Designing a helical binder for a CdvA-like coiled coil

The target, a CdvA-like coiled-coil domain-containing protein from Candidatus Thorarchaeota, poses a problem of mixed chemistry. Its helical site has a greasy stretch of alanine, leucine and isoleucine, followed by serines and an asparagine, with charged side chains on either side. A binder has to cover the nonpolar part while accommodating polar groups that would otherwise be content in water.

Target sequence: MRRDSATTASDSSISWGKIDRSKNNSKSLTFMEIRLRSLGKAIDEIKTKRMRLEHDLRRGHFPESEYASSLLKLIIESNTLSKEREKVAERVKRLRNKGLIQR

Starting binder, 76 residues: SLKEARKKALKNMLDQLTDLMKALEEDMDELRKKKKDSDDDKKRLKPLKEQYEEAYELYAFVKKIYDKAEEALKNQ

Backbone model:
């Protein structure tokens, strides 16, 4: 039976784990916060595109089927981005909680 | 024909919207199973309901166009 380094290495394994996790958590948090802002901006851009589509339809510049096709793509894209944003937001929340506890 | 291709594209949009609404319903059901009274779950549920309503409204819009296209083909 071979002793697991992660299991049996008391002080040195714990010390390495803390340093690596804390440093990786700080870098991950910064990266995830930037990604969260970028996703929010992308969702806002979709809202702007949707308003332009509605304006163009009301002015008679768009056939109804082309409006529907374009709006469908934007709704699907918005849903995809919103799901990703929620995942990133939850990750940020967990990383902030870990940092708070480790302090 | 062009009319048949247009009707098929409209049907595809209806199918995509049906799939989206089904996925949103599954996401909402998952949240409801965890904890209905949690403030975090209520905050997560609201945008899903809004997305569902948007998909439903577009479905109704496309359905009207689709029915007109189908009627036009039957009158050929």
């Amino acid at each position: 039976m071979r002793r697991d380094s992660a299991t049996t290495a008391s002080d040195s394994s714990i010390s390495w784990g803390k340093i690596d996790r804390s440093k990786n958590n700080s870098k991950s948090l910064t990266f995830m916060e930037i990604r969260l802002r970028s996703l929010g901006k992308a969702i806002d851009e979709i809202k702007t595109k949707r308003m332009r589509l509605e304006h163009d339809l009301r002015r008679g510049h768009f056939p109804e089927s082309e409006y529907a096709s374009s709006l469908l793509k934007l709704i699907i894209e918005s849903n995809t981005l919103s799901k990703e944003r929620e995942k990133v937001a939850e990750r940020v929340k967990r990383l902030r909680n870990k940092g708070l506890i480790q302090r | 024909s062009l009319k048949e291709a247009r009707k098929k594209a409209l049907k595809n949009m209806l199918d995509q919207l049906t799939d989206l609404m089904k996925a949103l319903e599954e996401d909402m059901d998952e949240l409801r199973k965890k904890k209905k009274d949690s403030d975090d779950d209520k905050k997560r549920l609201k945008p899903l309901k809004e997305q569902y309503e948007e998909a439903y409204e577009l479905y109704a819009f496309v359905k009207k166009i689709y029915d007109k296209a189908e009627e036009a083909l039957k009158n050929q």

Two binder helices lie against the site. Each trial mutates the best design so far, called the working design, and is compared with it. Nothing here is measured in a lab: the structures are predictions, and every outcome is a computed judgment of the interface.

1. What does L17->F, in the binder's first helix, do? Result: It is predicted to weaken binding greatly, and the starting binder remains the working design. L17 rests against the target's L72, whereas the phenylalanine variant has no reliable placement on the target. Both side chains are nonpolar, so shape is the likely problem: a broad, rigid ring may not fit where a branched leucine does.

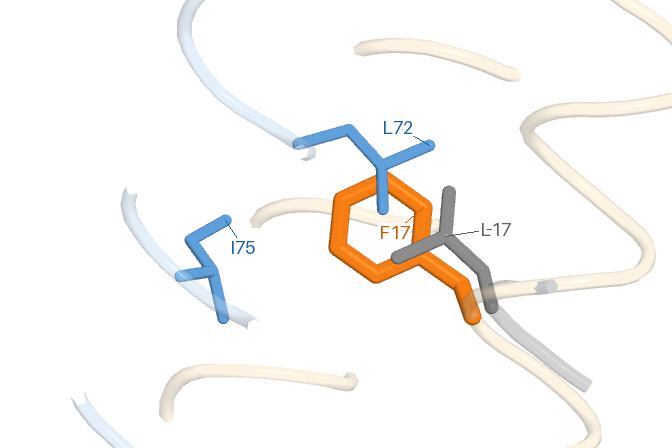
L17->F near target L72 and I75, with the old side chain in gray, the new one in orange and target residues in blue. The close-ups each come from a single predicted structure, whose polar contacts are dashed; a bond that most other predictions lack is treated as absent in the text.

2. How does R44->W, in the second helix, fare? Result: It outperforms the starting binder in silico and becomes the working design. Arginine forms a salt bridge with the target's E86. Tryptophan gives up that charge pair but lies across R85, E86 and A89, plausibly using the carbon portions of the charged side chains as a packing surface. Elsewhere, binder Q51 gains hydrogen bonds to target S78 and S82, and binder E54 packs against target R50, while binder M13 and L20 lose touch with target L72 and N79, respectively. The benefit may therefore involve a wider resettling.

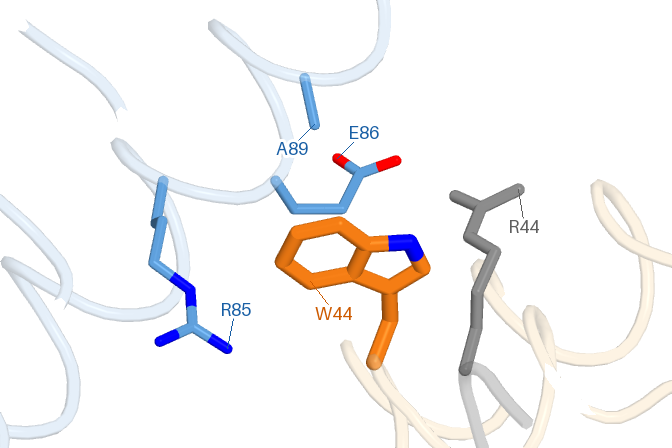
R44->W beside target R85, E86 and A89.

3. What follows from K35->M, in the loop between the binder's helices? Result: Predicted binding is severely impaired, and K35 stays. In the working design, this lysine lies against the target's E86 and forms salt bridges with E86 and E90. Methionine has similar reach but no charge, and the variant cannot be placed with confidence. The inference is that this acidic patch favors a positive partner.

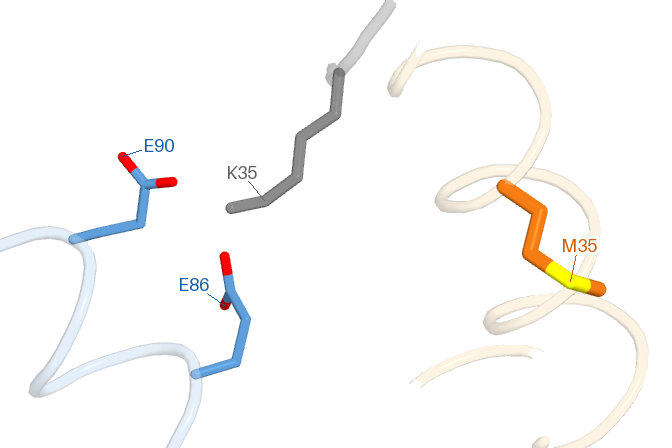
K35->M near target E86 and E90, with the variant laid onto the earlier design's pose.

4. What do E54->D, I65->L and L73->I, all in the second helix, do together? Result: The combination is superior by the score, and all three join W44 in the working design. The shorter D54 keeps glutamate's salt bridge with target R50 and its packing against R50 and I75. L65 touches target E64 just as isoleucine does, and position 73 makes no lasting contact in either form. Binder M13 also regains target L72. Such similar contacts leave the gain largely unexplained, and no single mutation can take the credit.

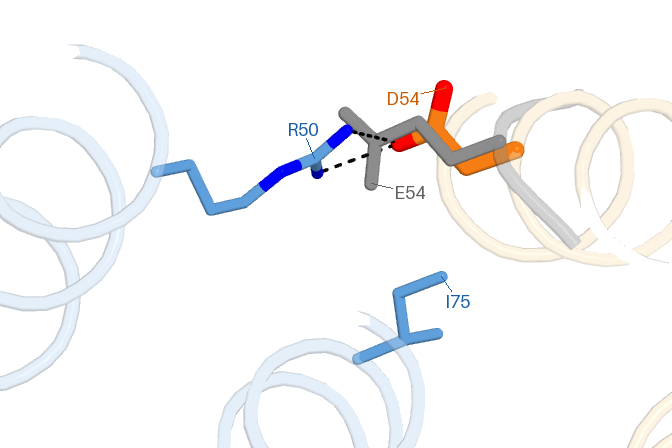
E54->D beside target R50 and I75.

5. Does L10->Y, early in the first helix, make a difference? Result: Predicted binding is about the same, so L10 stays. Leucine only grazes the target's S65, while the larger tyrosine settles against it. Covering a small polar residue at the rim of the site apparently adds little.

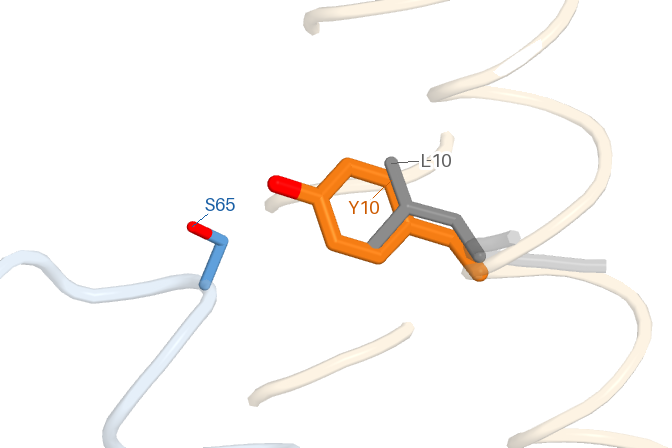
L10->Y beside target S65.

6. What happens with W44->R, which restores the starting residue? Result: The variant performs on a par with the working design in silico, and W44 is retained. Arginine recovers its salt bridge with target E86 but gives up R85 and A89. Binder L58 picks up target I75, while binder D27 loses its salt bridge with target K83 and binder Q51 its hydrogen bonds to target S78. Charge pairing and broad packing seem to be comparable options here, so tryptophan's advantage in trial 2 may depend on the rest of the sequence.

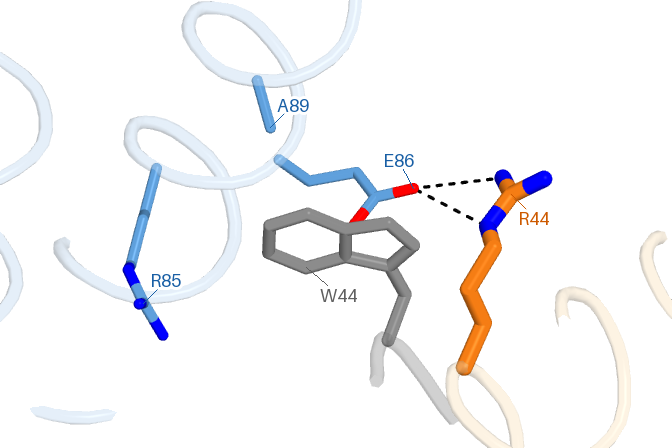
W44->R beside target R85, E86 and A89.

7. How does R6->K, near the binder's N-terminus, compare? Result: The two are about level by the score, and R6 stays. Arginine just brushes the target's S65, and lysine, which keeps the positive charge, makes no persistent contact. That faint touch appears to be dispensable.

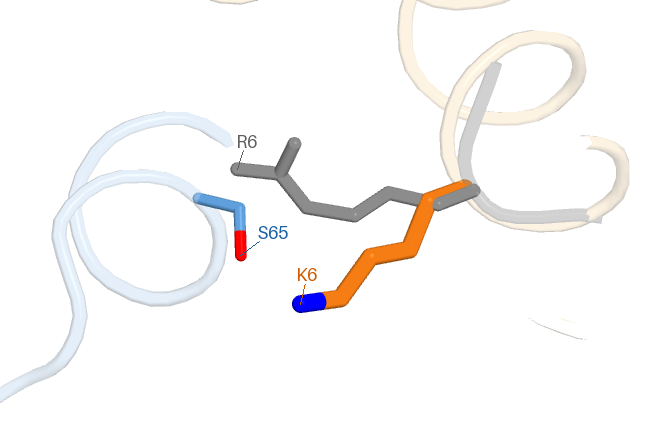
R6->K near target S65.

8. What is the effect of Q51->F, in the second helix? Result: Predicted binding is essentially unchanged, and Q51 is kept. Glutamine hydrogen-bonds to the target's S78, N79 and S82, including the backbone of S78. Phenylalanine can form none of those bonds, yet it lies against the same three residues. Packing probably compensates, a reminder that even a rich hydrogen-bond network can be replaceable, since polar groups must shed water to form it.

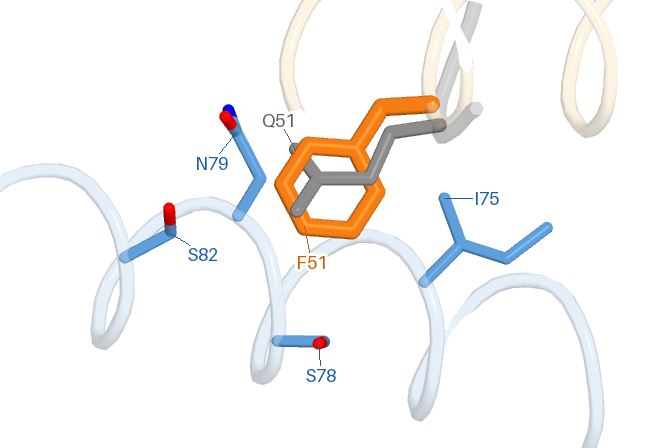
Q51->F among target I75, S78, N79 and S82.

9. Where does M13->Y, in the first helix, lead? Result: It is predicted to weaken binding, so M13 stays. Methionine spans the target's A68, S69 and L72. Tyrosine keeps the latter two but loses A68, as does binder F61. New contacts appear farther along, with binder L24 and D27 reaching target N79 and binder E50 pairing with target K47, but they evidently do not make up the difference. A flexible chain may follow the surface around the small A68 better than a ring can.

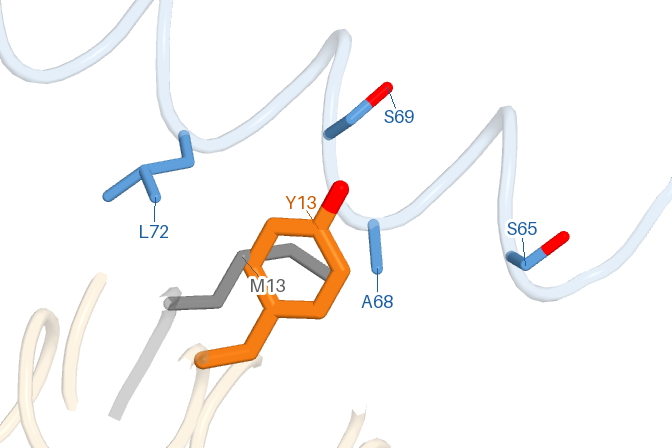
M13->Y among target S65, A68, S69 and L72.

10. How does W44->Y, in the second helix, turn out? Result: It matches the working design in silico, near enough, and W44 remains. Tyrosine covers the same target residues, R85, E86 and A89. This surface seems to accept either aromatic side chain, with no special need for tryptophan's second ring.

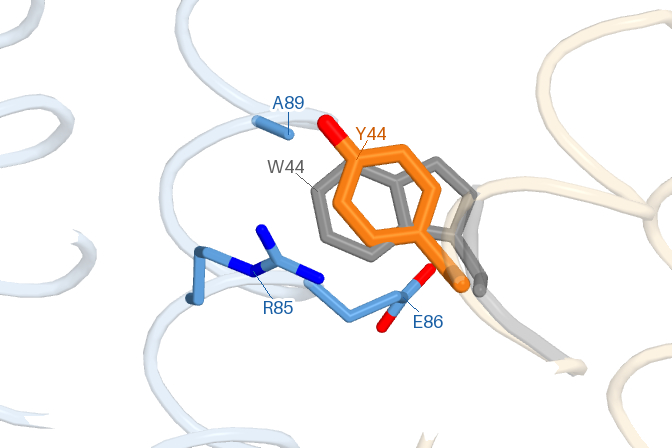
W44->Y beside target R85, E86 and A89.

11. What comes of combining M28->I and K33->A in the first helix with E50->G in the second? Result: Predicted binding hardly moves, and none is carried forward. These binder positions make no sustained contact with the target before or after, which fits the outcome. Glycine generally destabilizes helices, but any such cost does not show in this comparison.

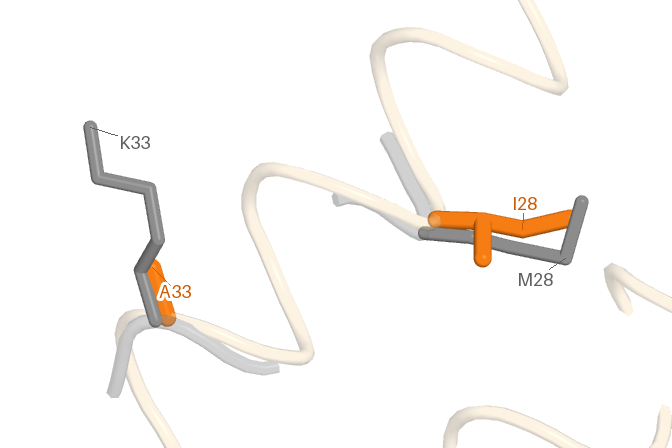
M28->I and K33->A, with no target residue close enough to be drawn.

12. How do L10->M and L17->Y in the first helix fare alongside V62->I in the second? Result: The variant is far inferior by the score and is set aside. In the working design, L10 and V62 only skim the target's S65 and A68, respectively, while L17 sits against L72. The variant has no dependable binding arrangement. The ring at 17 is a reasonable suspect given trial 1, although this combination cannot isolate it.

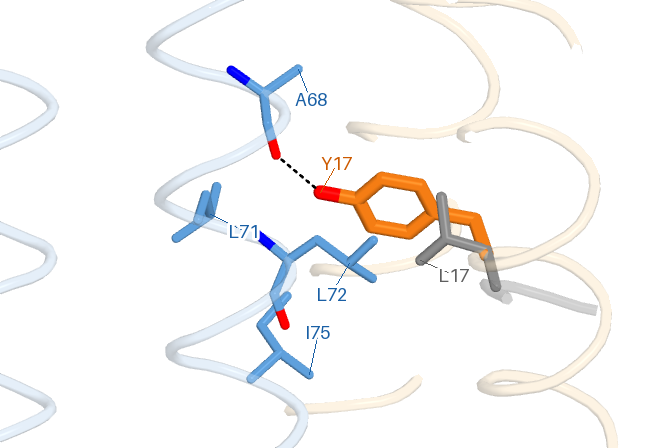
L17->Y near target A68, L71, L72 and I75.

13. What about Q16->V and D27->Y in the first helix, together with W44->N in the second? Result: The set is predicted to impair binding severely, and the working design stands. The original residues hold three separate points on the target: Q16 lies against L72, D27 pairs with K83, and W44 covers R85, E86 and A89. The mutations shorten the first, remove the charge of the second and shrink the third, and no convincing complex emerges. Any or all could be responsible, though trial 6 loses the D27 salt bridge without an overall cost.

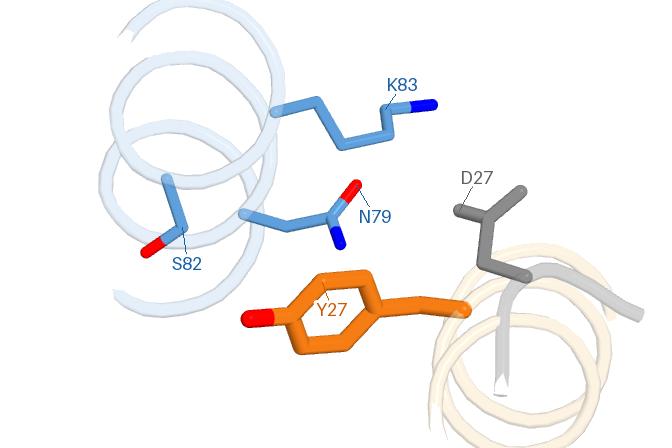
D27->Y near target N79, S82 and K83, with the variant laid onto the earlier design's pose.

14. What does L58->W, midway along the second helix, do? Result: It underperforms badly in silico, and L58 is kept. Leucine nestles among the target's A68, L71 and L72, at the center of the nonpolar stretch. With tryptophan, the binder's position becomes uncertain. The large double ring probably cannot occupy this space without pushing the helices apart.

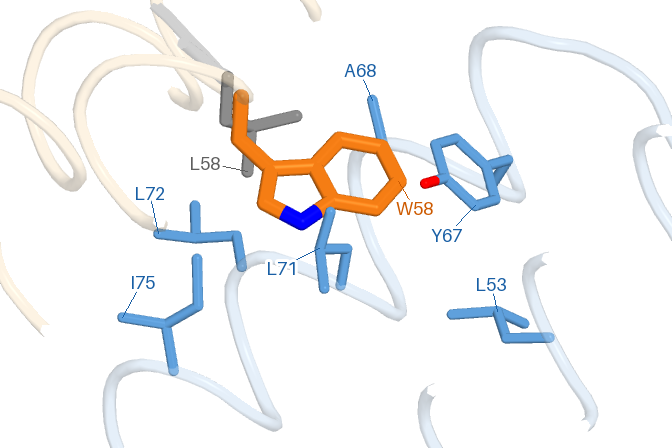
L58->W near target A68, L71, L72 and I75, with the variant laid onto the earlier design's pose.

15. And L58->M, at the same position? Result: This is predicted to weaken binding sharply, so leucine stays. No trustworthy complex is found to replace leucine's fit against target A68, L71 and L72. Methionine is nonpolar and close to leucine in volume, so excess bulk cannot be the whole story at 58. Leucine's compact, branched shape seems to matter.

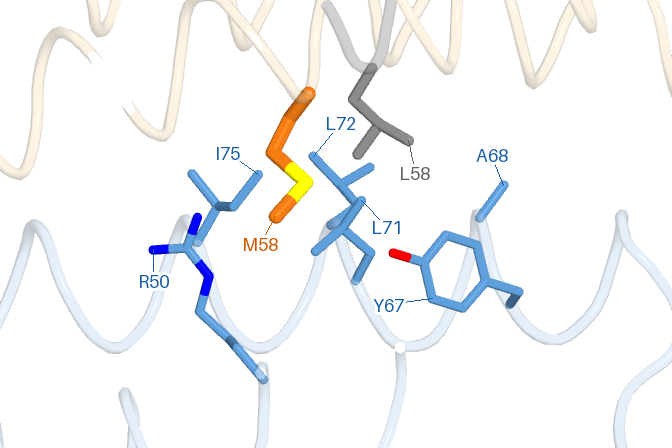
L58->M near target Y67, A68, L71, L72 and I75.

16. How does L58->Y compare? Result: It is much inferior by the score and is not adopted. Again the binder cannot be confidently positioned. Tyrosine would bring a flat ring and a hydroxyl into leucine's place among target A68, L71 and L72, where the side chains offer no hydrogen-bond partner. Both shape and polarity may count against it.

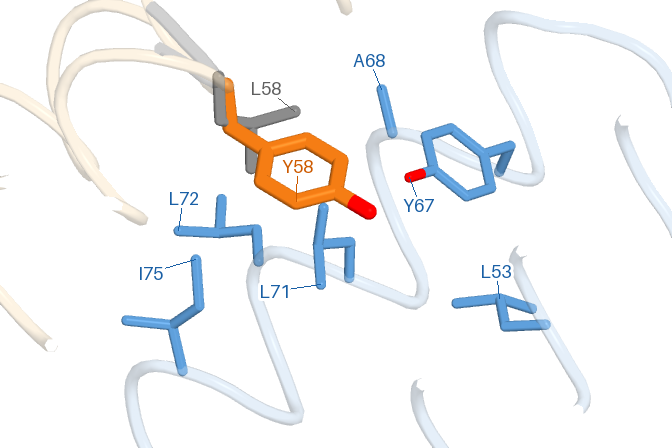
L58->Y near target A68, L71, L72 and I75, with the variant laid onto the earlier design's pose.

17. What happens when R6->Q in the first helix accompanies L58->F and L65->K in the second? Result: Predicted binding is greatly impaired, and all three are dropped. The mutations alter a glancing contact with target S65, the central packing on A68, L71 and L72, and a contact with E64. Lysine could in principle pair with E64, but no reliable structure shows it doing so. Position 58 is the leading suspect, though the effects cannot be separated here.

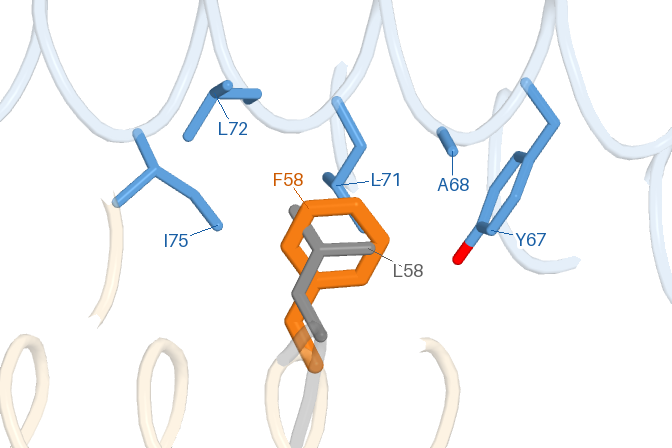
L58->F, one of this trial's mutations, near target Y67, A68, L71, L72 and I75.

18. What does L58->F do alone? Result: It underperforms by a wide margin in silico, and L58 remains. This variant does yield a modelled complex, in which phenylalanine touches target A68, L71 and L72 and adds I75. Meanwhile, binder Q51 loses its hydrogen bonds to target S78 and N79. Since trial 8 shows that those bonds can be replaced, their loss may be a symptom of a poorly seated helix more than the cause. Touching more residues need not mean fitting better, and this mutation alone could account for the drop in trial 17.

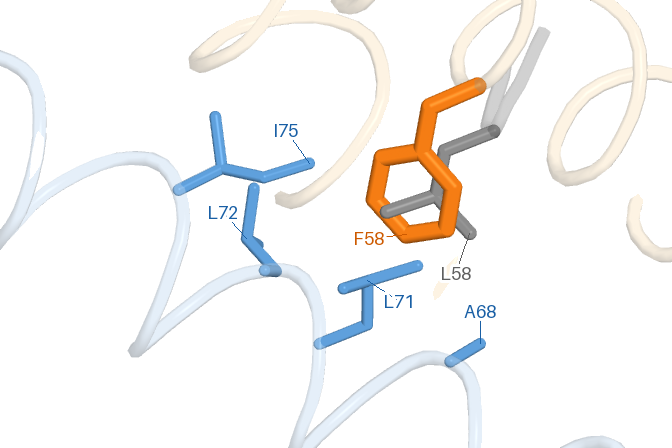
L58->F among target A68, L71, L72 and I75.

The best design overall is the one from trial 4, carrying R44->W, E54->D, I65->L and L73->I. It outperforms the starting binder in silico, and its interface is predicted with confidence.

Final sequence: SLKEARKKALKNMLDQLTDLMKALEEDMDELRKKKKDSDDDKKWLKPLKEQYEDAYELYAFVKKLYDKAEEAIKNQ

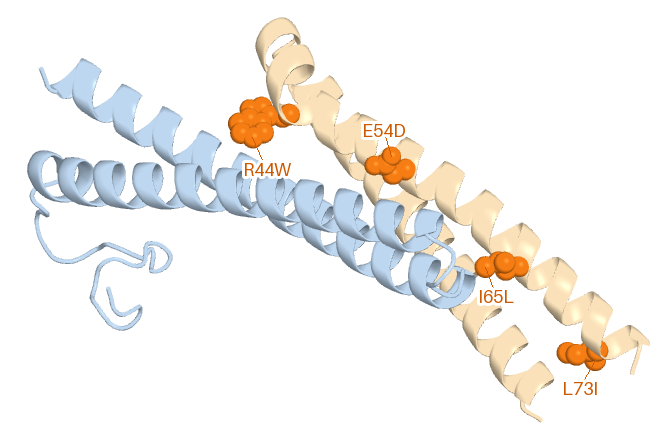
The whole final complex, with the target in pale blue, the binder in pale orange and side chains that differ from the start as orange spheres.

What does this target want from a binder? The predictions favor closely fitted aliphatic side chains over the target's A68, L71 and L72: leucine at binder positions 58 and 17, and methionine at 13. Binder Q16, L20, F61 and L65 surround this center, although none is tested alone.

Toward the edges, the predictions allow more choice. Binder position 51 can meet target S78, N79 and S82 with glutamine's hydrogen bonds or phenylalanine's packing, and position 44 accepts tryptophan, tyrosine or arginine near target E86. The favored design pairs an acid at 54 with target R50, and D27 with target K83. It also keeps lysines by the acidic patch: K35 is sensitive to mutation, although in the final model it is K34 that pairs with target E86.

The changes the predictions disfavor are aromatic rings at 13, 17 and 58, even the similarly sized methionine at 58, and a neutral methionine in place of K35. The swaps tried alone at the outlying positions 6 and 10 offer no predicted gain.